# A nanobody against a phage tail assembly chaperone

The target is a phage tail assembly chaperone from Veillonella magna.

Target sequence: MAVNVQDLISKKESIEAKKKQTYDFDTSIGTVTATMPSLSFMAEMSTMDDTSEAEQFLVLSMITEPNLKDKELQQAYECVEPIDIVRKLFLPGEIGELTKAILRTAGFGKGIEAKLHDELKN

Starting nanobody, numbered sequentially along the chain: QVQLVESGGGLVQPGGSLRLSCAASGFPLLIFDLYWVRQAPGKGPEWLSHMKASSTEAKYTDSVKGRFTISRDNAKNTLYLQMNSLKPDDTAVYYCVALFKLLPDVEYWGQGTQVTVSS

Predicted complex (target, then binder):
């Protein structure tokens, strides 16, 4: 269904709320809750050359529950840096898959197909 | 959403020059690995040039090295391809392509701009 300006104006609060939504992801350690990355976060992440490091940074930064930066958790897993917790909690292949799931939820990788605008409809 | 729009194509004589532009909207270009790709009639796509996310370093295939220069203007969110010493074999539709390294199976493509090199 085509979108018009008045629809968008009336949906302003719902559109803004959707961008702040958190999402649950089932992982080997249980269900975790994450938020969607902002454009400023994506720009910061683009400066990282190491893909594995970028994935771990995204996972650490986007998960809001459980609190992966909790001091007691970090100490229990003997983390030297906060990001260490990601490799210590998650299976090696899972970090990449969780990264992809979060990015796809944020709209990355969803194709937008062009369709010829039908001026001869009827 | 990411939208890429190429421009600057046209008809040019052998030995001539053209500058292609790819204007991006939706996201900063610097977050993507960026490519120029061309497709000549009856041939498969040829990936000509590459600029990694946030980098100014460029790489080129041998067929265009020394003649083509890729560059990015972050302030204008625009990618460029300067094409010099054009040959009839350079005739093709030229596309800009943006890839996000954390989702490597996702490619954003422009609609292309025609470059024709003919006397």
């Amino acid at each position: 269904m085509a979108v018009n300006v008045q629809d968008l104006i009336s949906k302003k609060e719902s559109i803004e709320a959707k961008k702040k939504q958190t999402y649950d992801f089932d992982t080997s350690i249980g269900t975790v809750t994450a938020t969607m990355p902002s454009l400023s976060f994506m720009a910061e992440m683009s400066t990282m050359d190491d893909t594995s490091e970028a994935e771990q940074f995204l996972v650490l930064s986007m998960i809001t529950e459980p609190n992966l930066k909790d001091k007691e958790l970090q100490q229990a897993y003997e983390c030297v840096e906060p990001i260490d917790i990601v490799r210590k909690l998650f299976l090696p292949g899972e970090i990449g898959e969780l990264t992809k799931a979060i990015l796809r939820t944020a709209g990355f990788g969803k194709g937008i197909e062009a369709k010829l605008h039908d001026e001869l409809k009827n | 959403q990411v939208q890429l729009v190429e421009s600057g194509g046209g008809l040019v004589q052998p030995g001539g020059s053209l500058r292609l532009s790819c204007a991006a909207s939706g996201f900063p270009l610097l977050i993507f690995d960026l490519y120029w790709v061309r497709q000549a009639p009856g041939k498969g796509p040829e990936w000509l040039s590459h600029m990694k996310a946030s980098s100014t370093e460029a790489k080129y295939t041998d067929s265009v090295k020394g003649r083509f220069t890729i560059s990015r203007d972050n302030a204008k969110n625009t990618l460029y391809l300067q094409m010099n010493s054009l040959k009839p074999d350079d005739t093709a539709v030229y596309y800009c392509v943006a890839l996000f390294k954390l989702l490597p199976d996702v490619e954003y493509w422009g609609q292309g701009t025609q470059v024709t090199v003919s006397s």

All structures and outcomes here are computed predictions about the interface, not measurements.

## The CDR3 and CDR1 loops

The first trial makes three mutations in the binder's CDR3: Phe100 to Met, Leu102 to Ile and Tyr108 to Phe. The starting design has no reliable placement on the target, so the old residues have no known partners. The variant ranks worse. It also lacks a dependable pose, leaving no contacts to explain why.

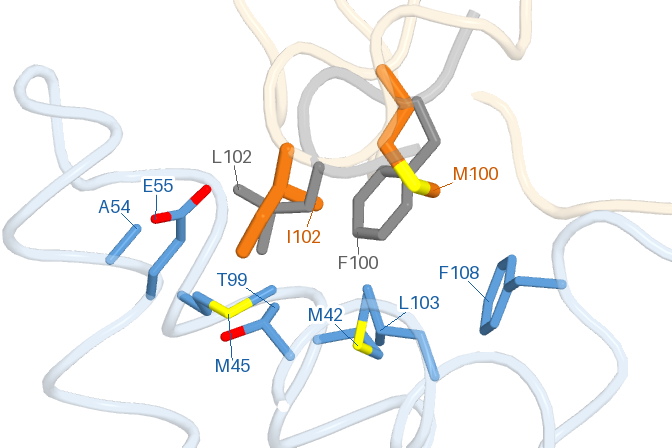
Leu102 to Ile and Phe100 to Met near target Met42, Met45 and Phe108, with old side chains gray, new ones orange and target residues blue. Here and below, any dashes link polar atoms that lie close in one sampled model; the description keeps to bonds found in a majority of the models.

Next, CDR3's Leu103, likewise without known partners, changes to Met. The ranking hardly moves. The methionine lies against target Leu103 and Phe108, a reasonable hydrophobic match, but the mutation is not kept.

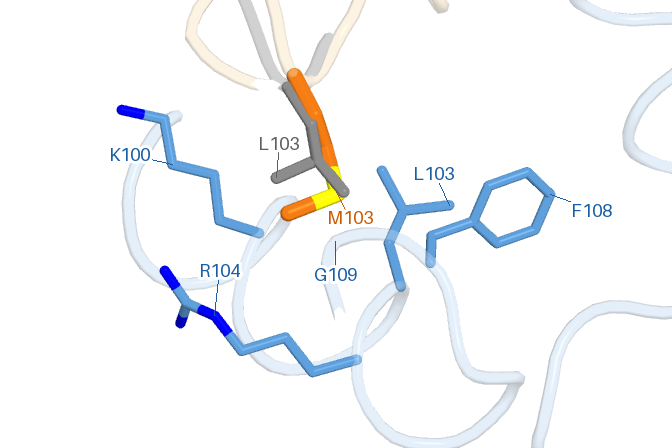
Leu103 to Met, with target Leu103 and Phe108.

In CDR1, Ile31 to Met replaces a branched side chain, as yet unplaced, with a flexible one. This is a poorer predicted binder. Its position on the target remains uncertain, as does the cause.

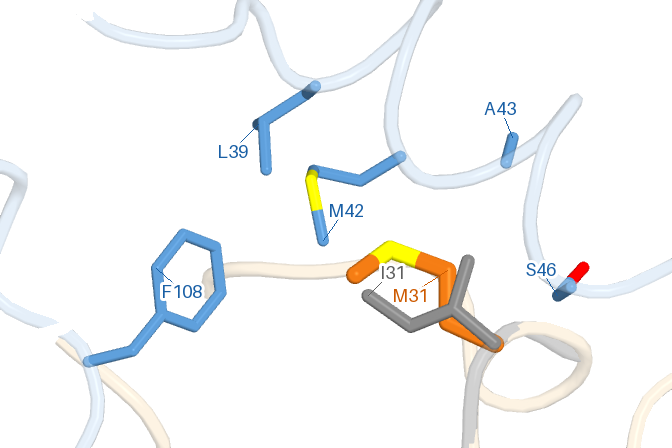
Ile31 to Met, with target Leu39, Met42 and Phe108.

The fourth trial pairs Phe32 to Tyr in CDR1 with Leu102 to Trp in CDR3, where neither old residue has established contacts. The design ranks far better and becomes the parent sequence, meaning the best so far and the basis for further mutations. Trp102 nestles against target Met42, Met45, Thr51, Ala54, Glu55 and Leu103, while Tyr32 only grazes target Gly109. A broad ring on this largely hydrophobic, helical patch plausibly anchors the binder, though the two mutations are not tested separately.

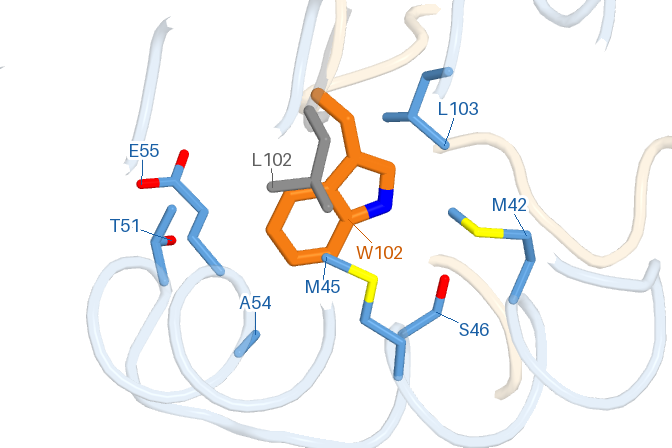
Leu102 to Trp, with target Met42, Met45, Thr51, Ala54, Glu55 and Leu103.

## CDR2, CDR3 and the helical face

The binder's Ser54, in CDR2, hydrogen-bonds to the backbone of target Ala43 and rests against Ala43 and Ser46. This trial combines Ser54 to Gly with Trp102 to Leu, removing the ring from its patch. Predicted binding is far poorer, and the model no longer finds a convincing pose. Leucine may cover too little surface, but the glycine could also contribute.

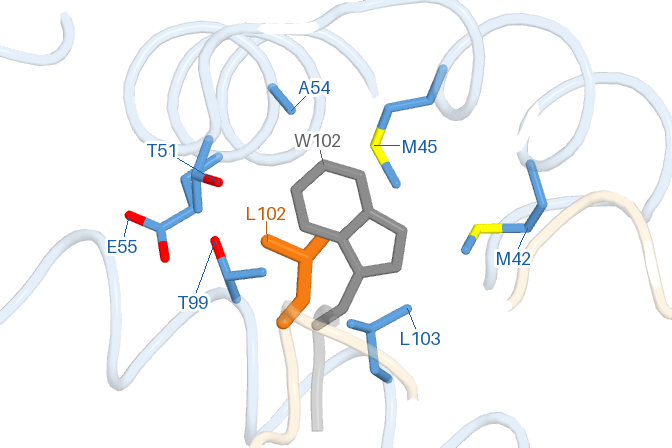
Trp102 to Leu, with target Met42, Met45 and Leu103.

Back on the parent sequence, CDR3 receives Phe100 to Tyr and Tyr108 to Glu. Phe100 leans on target Phe108, and the binder's Tyr108 brushes target Gly109. The pair ranks far worse, with no reliable placement. A hydroxyl in hydrophobic surroundings or the added negative charge could be responsible.

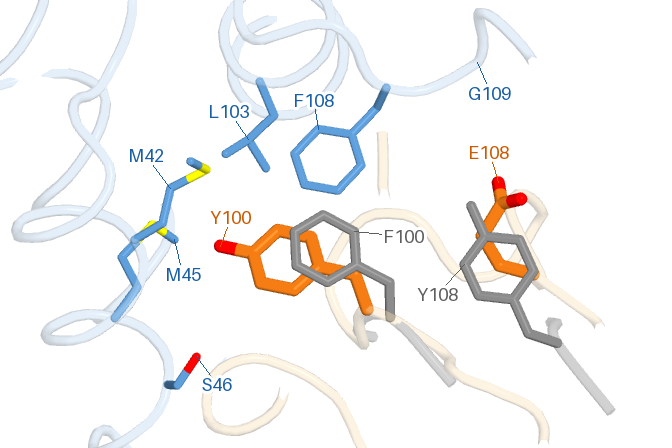
Phe100 to Tyr and Tyr108 to Glu, with target Met42, Phe108 and Gly109.

Pro28 to Ser alters a CDR1 residue that sits against target Leu39. The design ranks about the same and is set aside. Serine keeps that contact, and the binder's Leu30 now settles against target Ala43, so the proline ring seems dispensable.

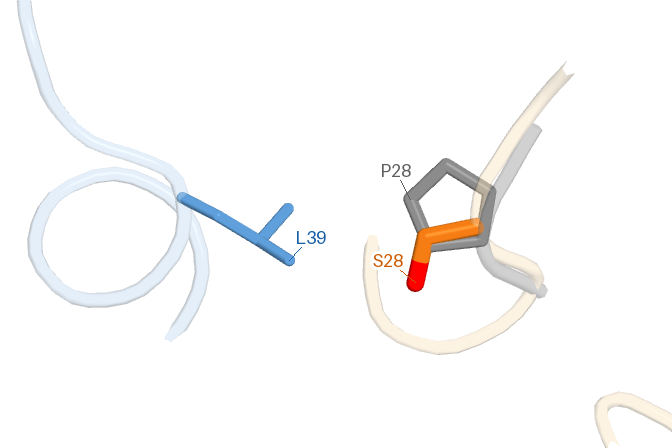
Pro28 to Ser, with target Leu39.

Lys101, in CDR3, makes only glancing contact with target Met48 and Thr51, and this trial changes it to Arg. The result is a better predicted binder and the new parent sequence. Arg101 hydrogen-bonds to target Thr51 and the backbone of Met48 and Asp49, although Trp102 loses touch with target Glu55. The charge is unchanged, so the likely advantage is arginine's flat guanidinium group, which can donate hydrogen bonds in several directions along the target loop.

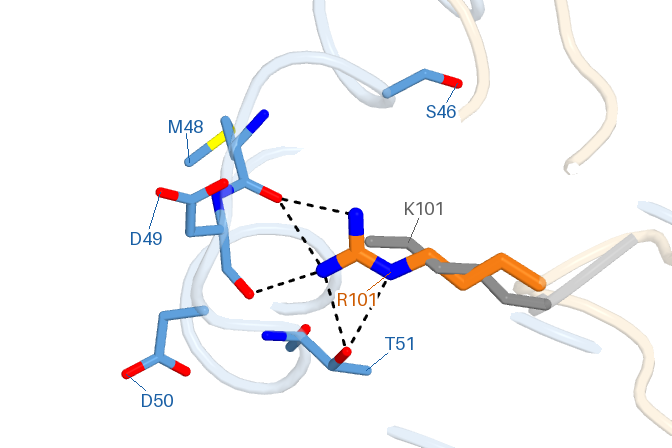
Lys101 to Arg, with target Met48, Asp49 and Thr51.

Tyr108 to Ala trims a binder residue that skims target Gly109 and Lys110. The ranking is essentially unchanged, and the parent sequence stays. Alanine makes no lasting contact, which suggests that the ring adds little. In hindsight, losing that ring is unlikely by itself to explain the sixth trial.

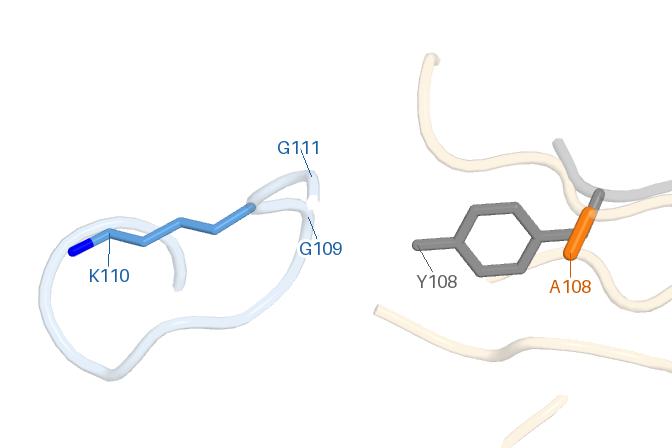
Tyr108 to Ala, with target Gly109 and Lys110.

The next trial combines Ser54 to Ala with Trp102 to Phe. The serine bonds to target Ala43's backbone, and the tryptophan covers target Met42, Met45, Thr51, Ala54 and Leu103. The variant ranks level with the parent sequence and is not adopted.

The binder's Ala54 touches Ala43 without a hydrogen bond, and Phe102 meets target Met45, Ser46, Thr51 and Ala54. Phe100 picks up target Met42, Arg101 bonds to target Ser46's backbone, and Gln1 reaches target Glu113, while Val106 leaves target Gly109. A smaller aromatic ring seems workable at 102, perhaps because its neighbors compensate.

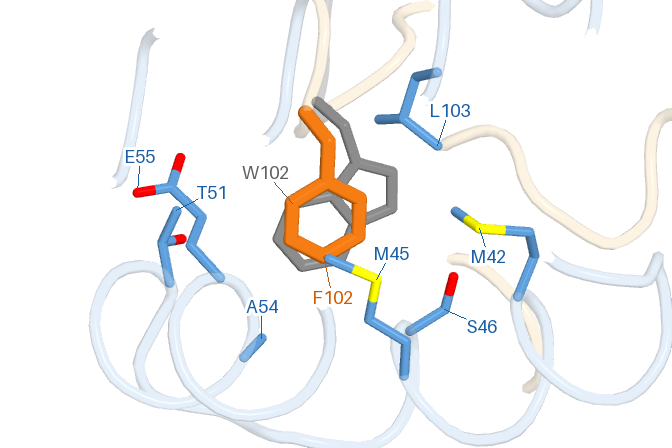
Trp102 to Phe, with target Met45, Ser46, Thr51 and Ala54.

Ser54 to Arg puts a long, charged residue in place of the binder's hydrogen-bond partner for target Ala43. It ranks worse. Arginine spreads over target Ala43, Ser46 and Thr47, and the binder's Gln1 meets target Ile112. Alanine also lacks the hydrogen bond, so bulk or unpaired charge is the likelier problem.

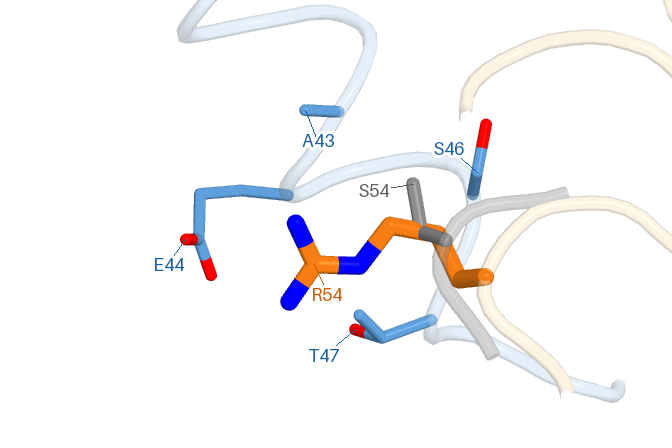
Ser54 to Arg, with target Ala43, Ser46 and Thr47.

## Around the rim of the hydrophobic patch

Pro28 to Asp and Leu30 to Gly in CDR1 now accompany Trp102 to Leu. The old residues contact target Leu39, Ala43 (lightly) and the Met42 and Met45 patch, respectively. This is a far poorer predicted binder, with no trustworthy pose. The result echoes the earlier trial that restored Leu102, but a charge beside Leu39 or a more flexible CDR1 could share the blame.

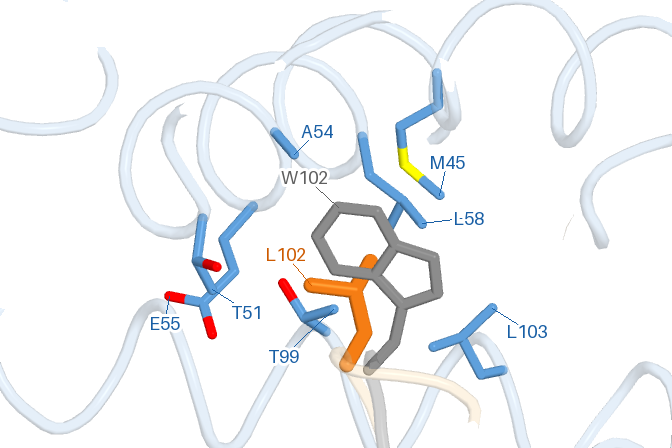
Trp102 to Leu, with target Met45, Thr51, Ala54 and Leu103.

Leu30 to Ile reshapes the CDR1 side chain that just reaches target Ala43. It ranks much the same and is not carried forward. Isoleucine has no persistent partner, so that light contact appears unimportant.

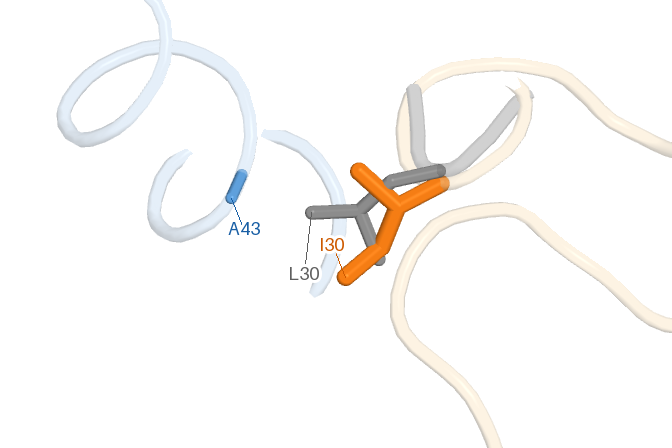
Leu30 to Ile, with target Ala43.

Another trial joins Gly26 to Ser in CDR1 with Lys52 to Arg and Ser54 to Ala in CDR2. Of the old residues, only Ser54 has a steady contact, its bond to target Ala43. The combination ranks better, and all three mutations enter the parent sequence. Arg52 forms a salt bridge with target Asp49, the binder's Ala54 rests on Ala43, and Ser26 grazes target Ile112. The charge pair is an appealing explanation, given arginine's longer reach, but no variant isolates it.

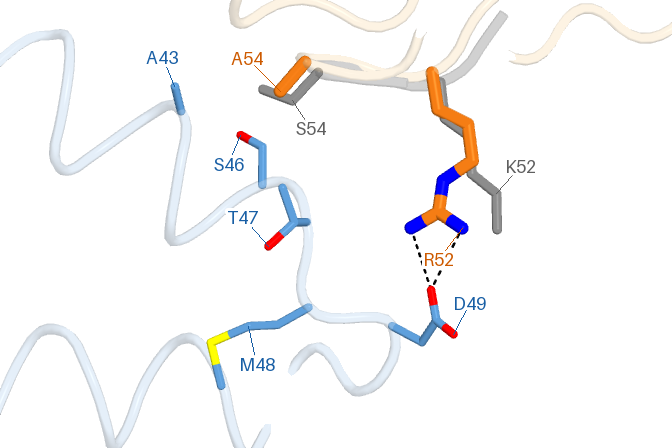
Ser54 to Ala and Lys52 to Arg, with target Ala43 and Asp49.

Ser26 to Gly and Tyr32 to Phe, both CDR1 reversions, then come with Phe100 to Trp. Ser26 and Tyr32 lightly touch target Ile112 and Gly109, respectively, while Phe100 lies against target Phe108. The design ranks far worse and is dropped.

Trp100 reaches target Met42, Leu103 and Phe108, Gly26 brushes target Leu39, and Phe32 has no stable partner. Despite added contacts from the binder's Gln1, Ala54 and Trp102, its Ile31 loses hold of target Leu39, Met42 and Phe108. The larger ring may crowd Ile31 out, though the reversions could matter too.

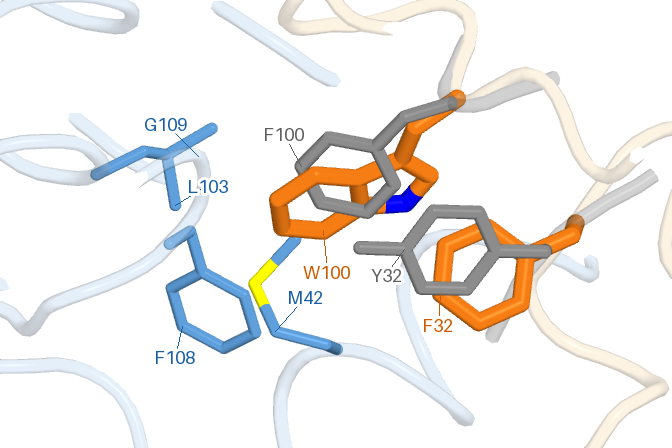
Phe100 to Trp and Tyr32 to Phe, with target Met42, Leu103, Phe108 and Gly109.

## The interface as a whole

The best design comes from the fourteenth trial and carries Ser26, Tyr32, Arg52, Ala54, Arg101 and Trp102. It ranks far better than the start, with moderate confidence in its modelled interface.

Final sequence: QVQLVESGGGLVQPGGSLRLSCAASSFPLLIYDLYWVRQAPGKGPEWLSHMRAASTEAKYTDSVKGRFTISRDNAKNTLYLQMNSLKPDDTAVYYCVALFRWLPDVEYWGQGTQVTVSS

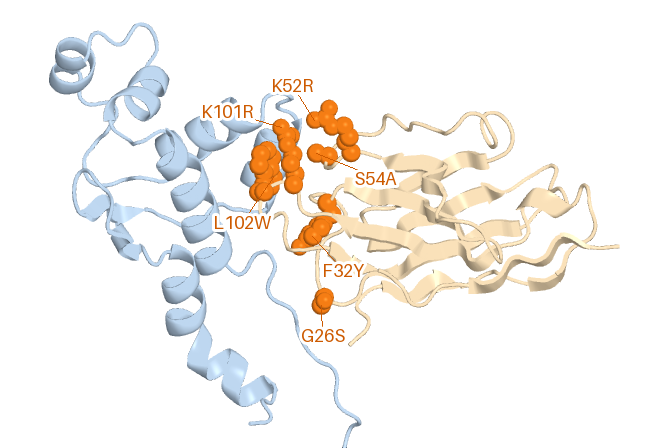
The final complex, with the target pale blue, the binder pale orange and side chains that differ from the start as orange spheres.

The predictions favor a hydrophobic center with polar contacts around it. Binder position 102 suits an aromatic ring, Trp or possibly Phe, against the patch around target Met45. Ile31, Phe100 and Leu103 of the binder gather around target Phe108, and Ile31 also covers target Leu39 and Met42.

At the edges, the models favor Arg101 for hydrogen bonds to the target's Met48 to Thr51 stretch, and a small Ser or Ala at 54 facing target Ala43. The final model also pairs binder Arg52 with target Asp49 and binder Asp105 with target Arg104, though neither salt bridge is tested alone. Binder positions 28, 30 and 108 tolerate Ser, Ile and Ala, respectively.

The predictions argue against Arg at 54 and, from combined mutations only, against Leu at 102 or a larger or more polar ring at 100.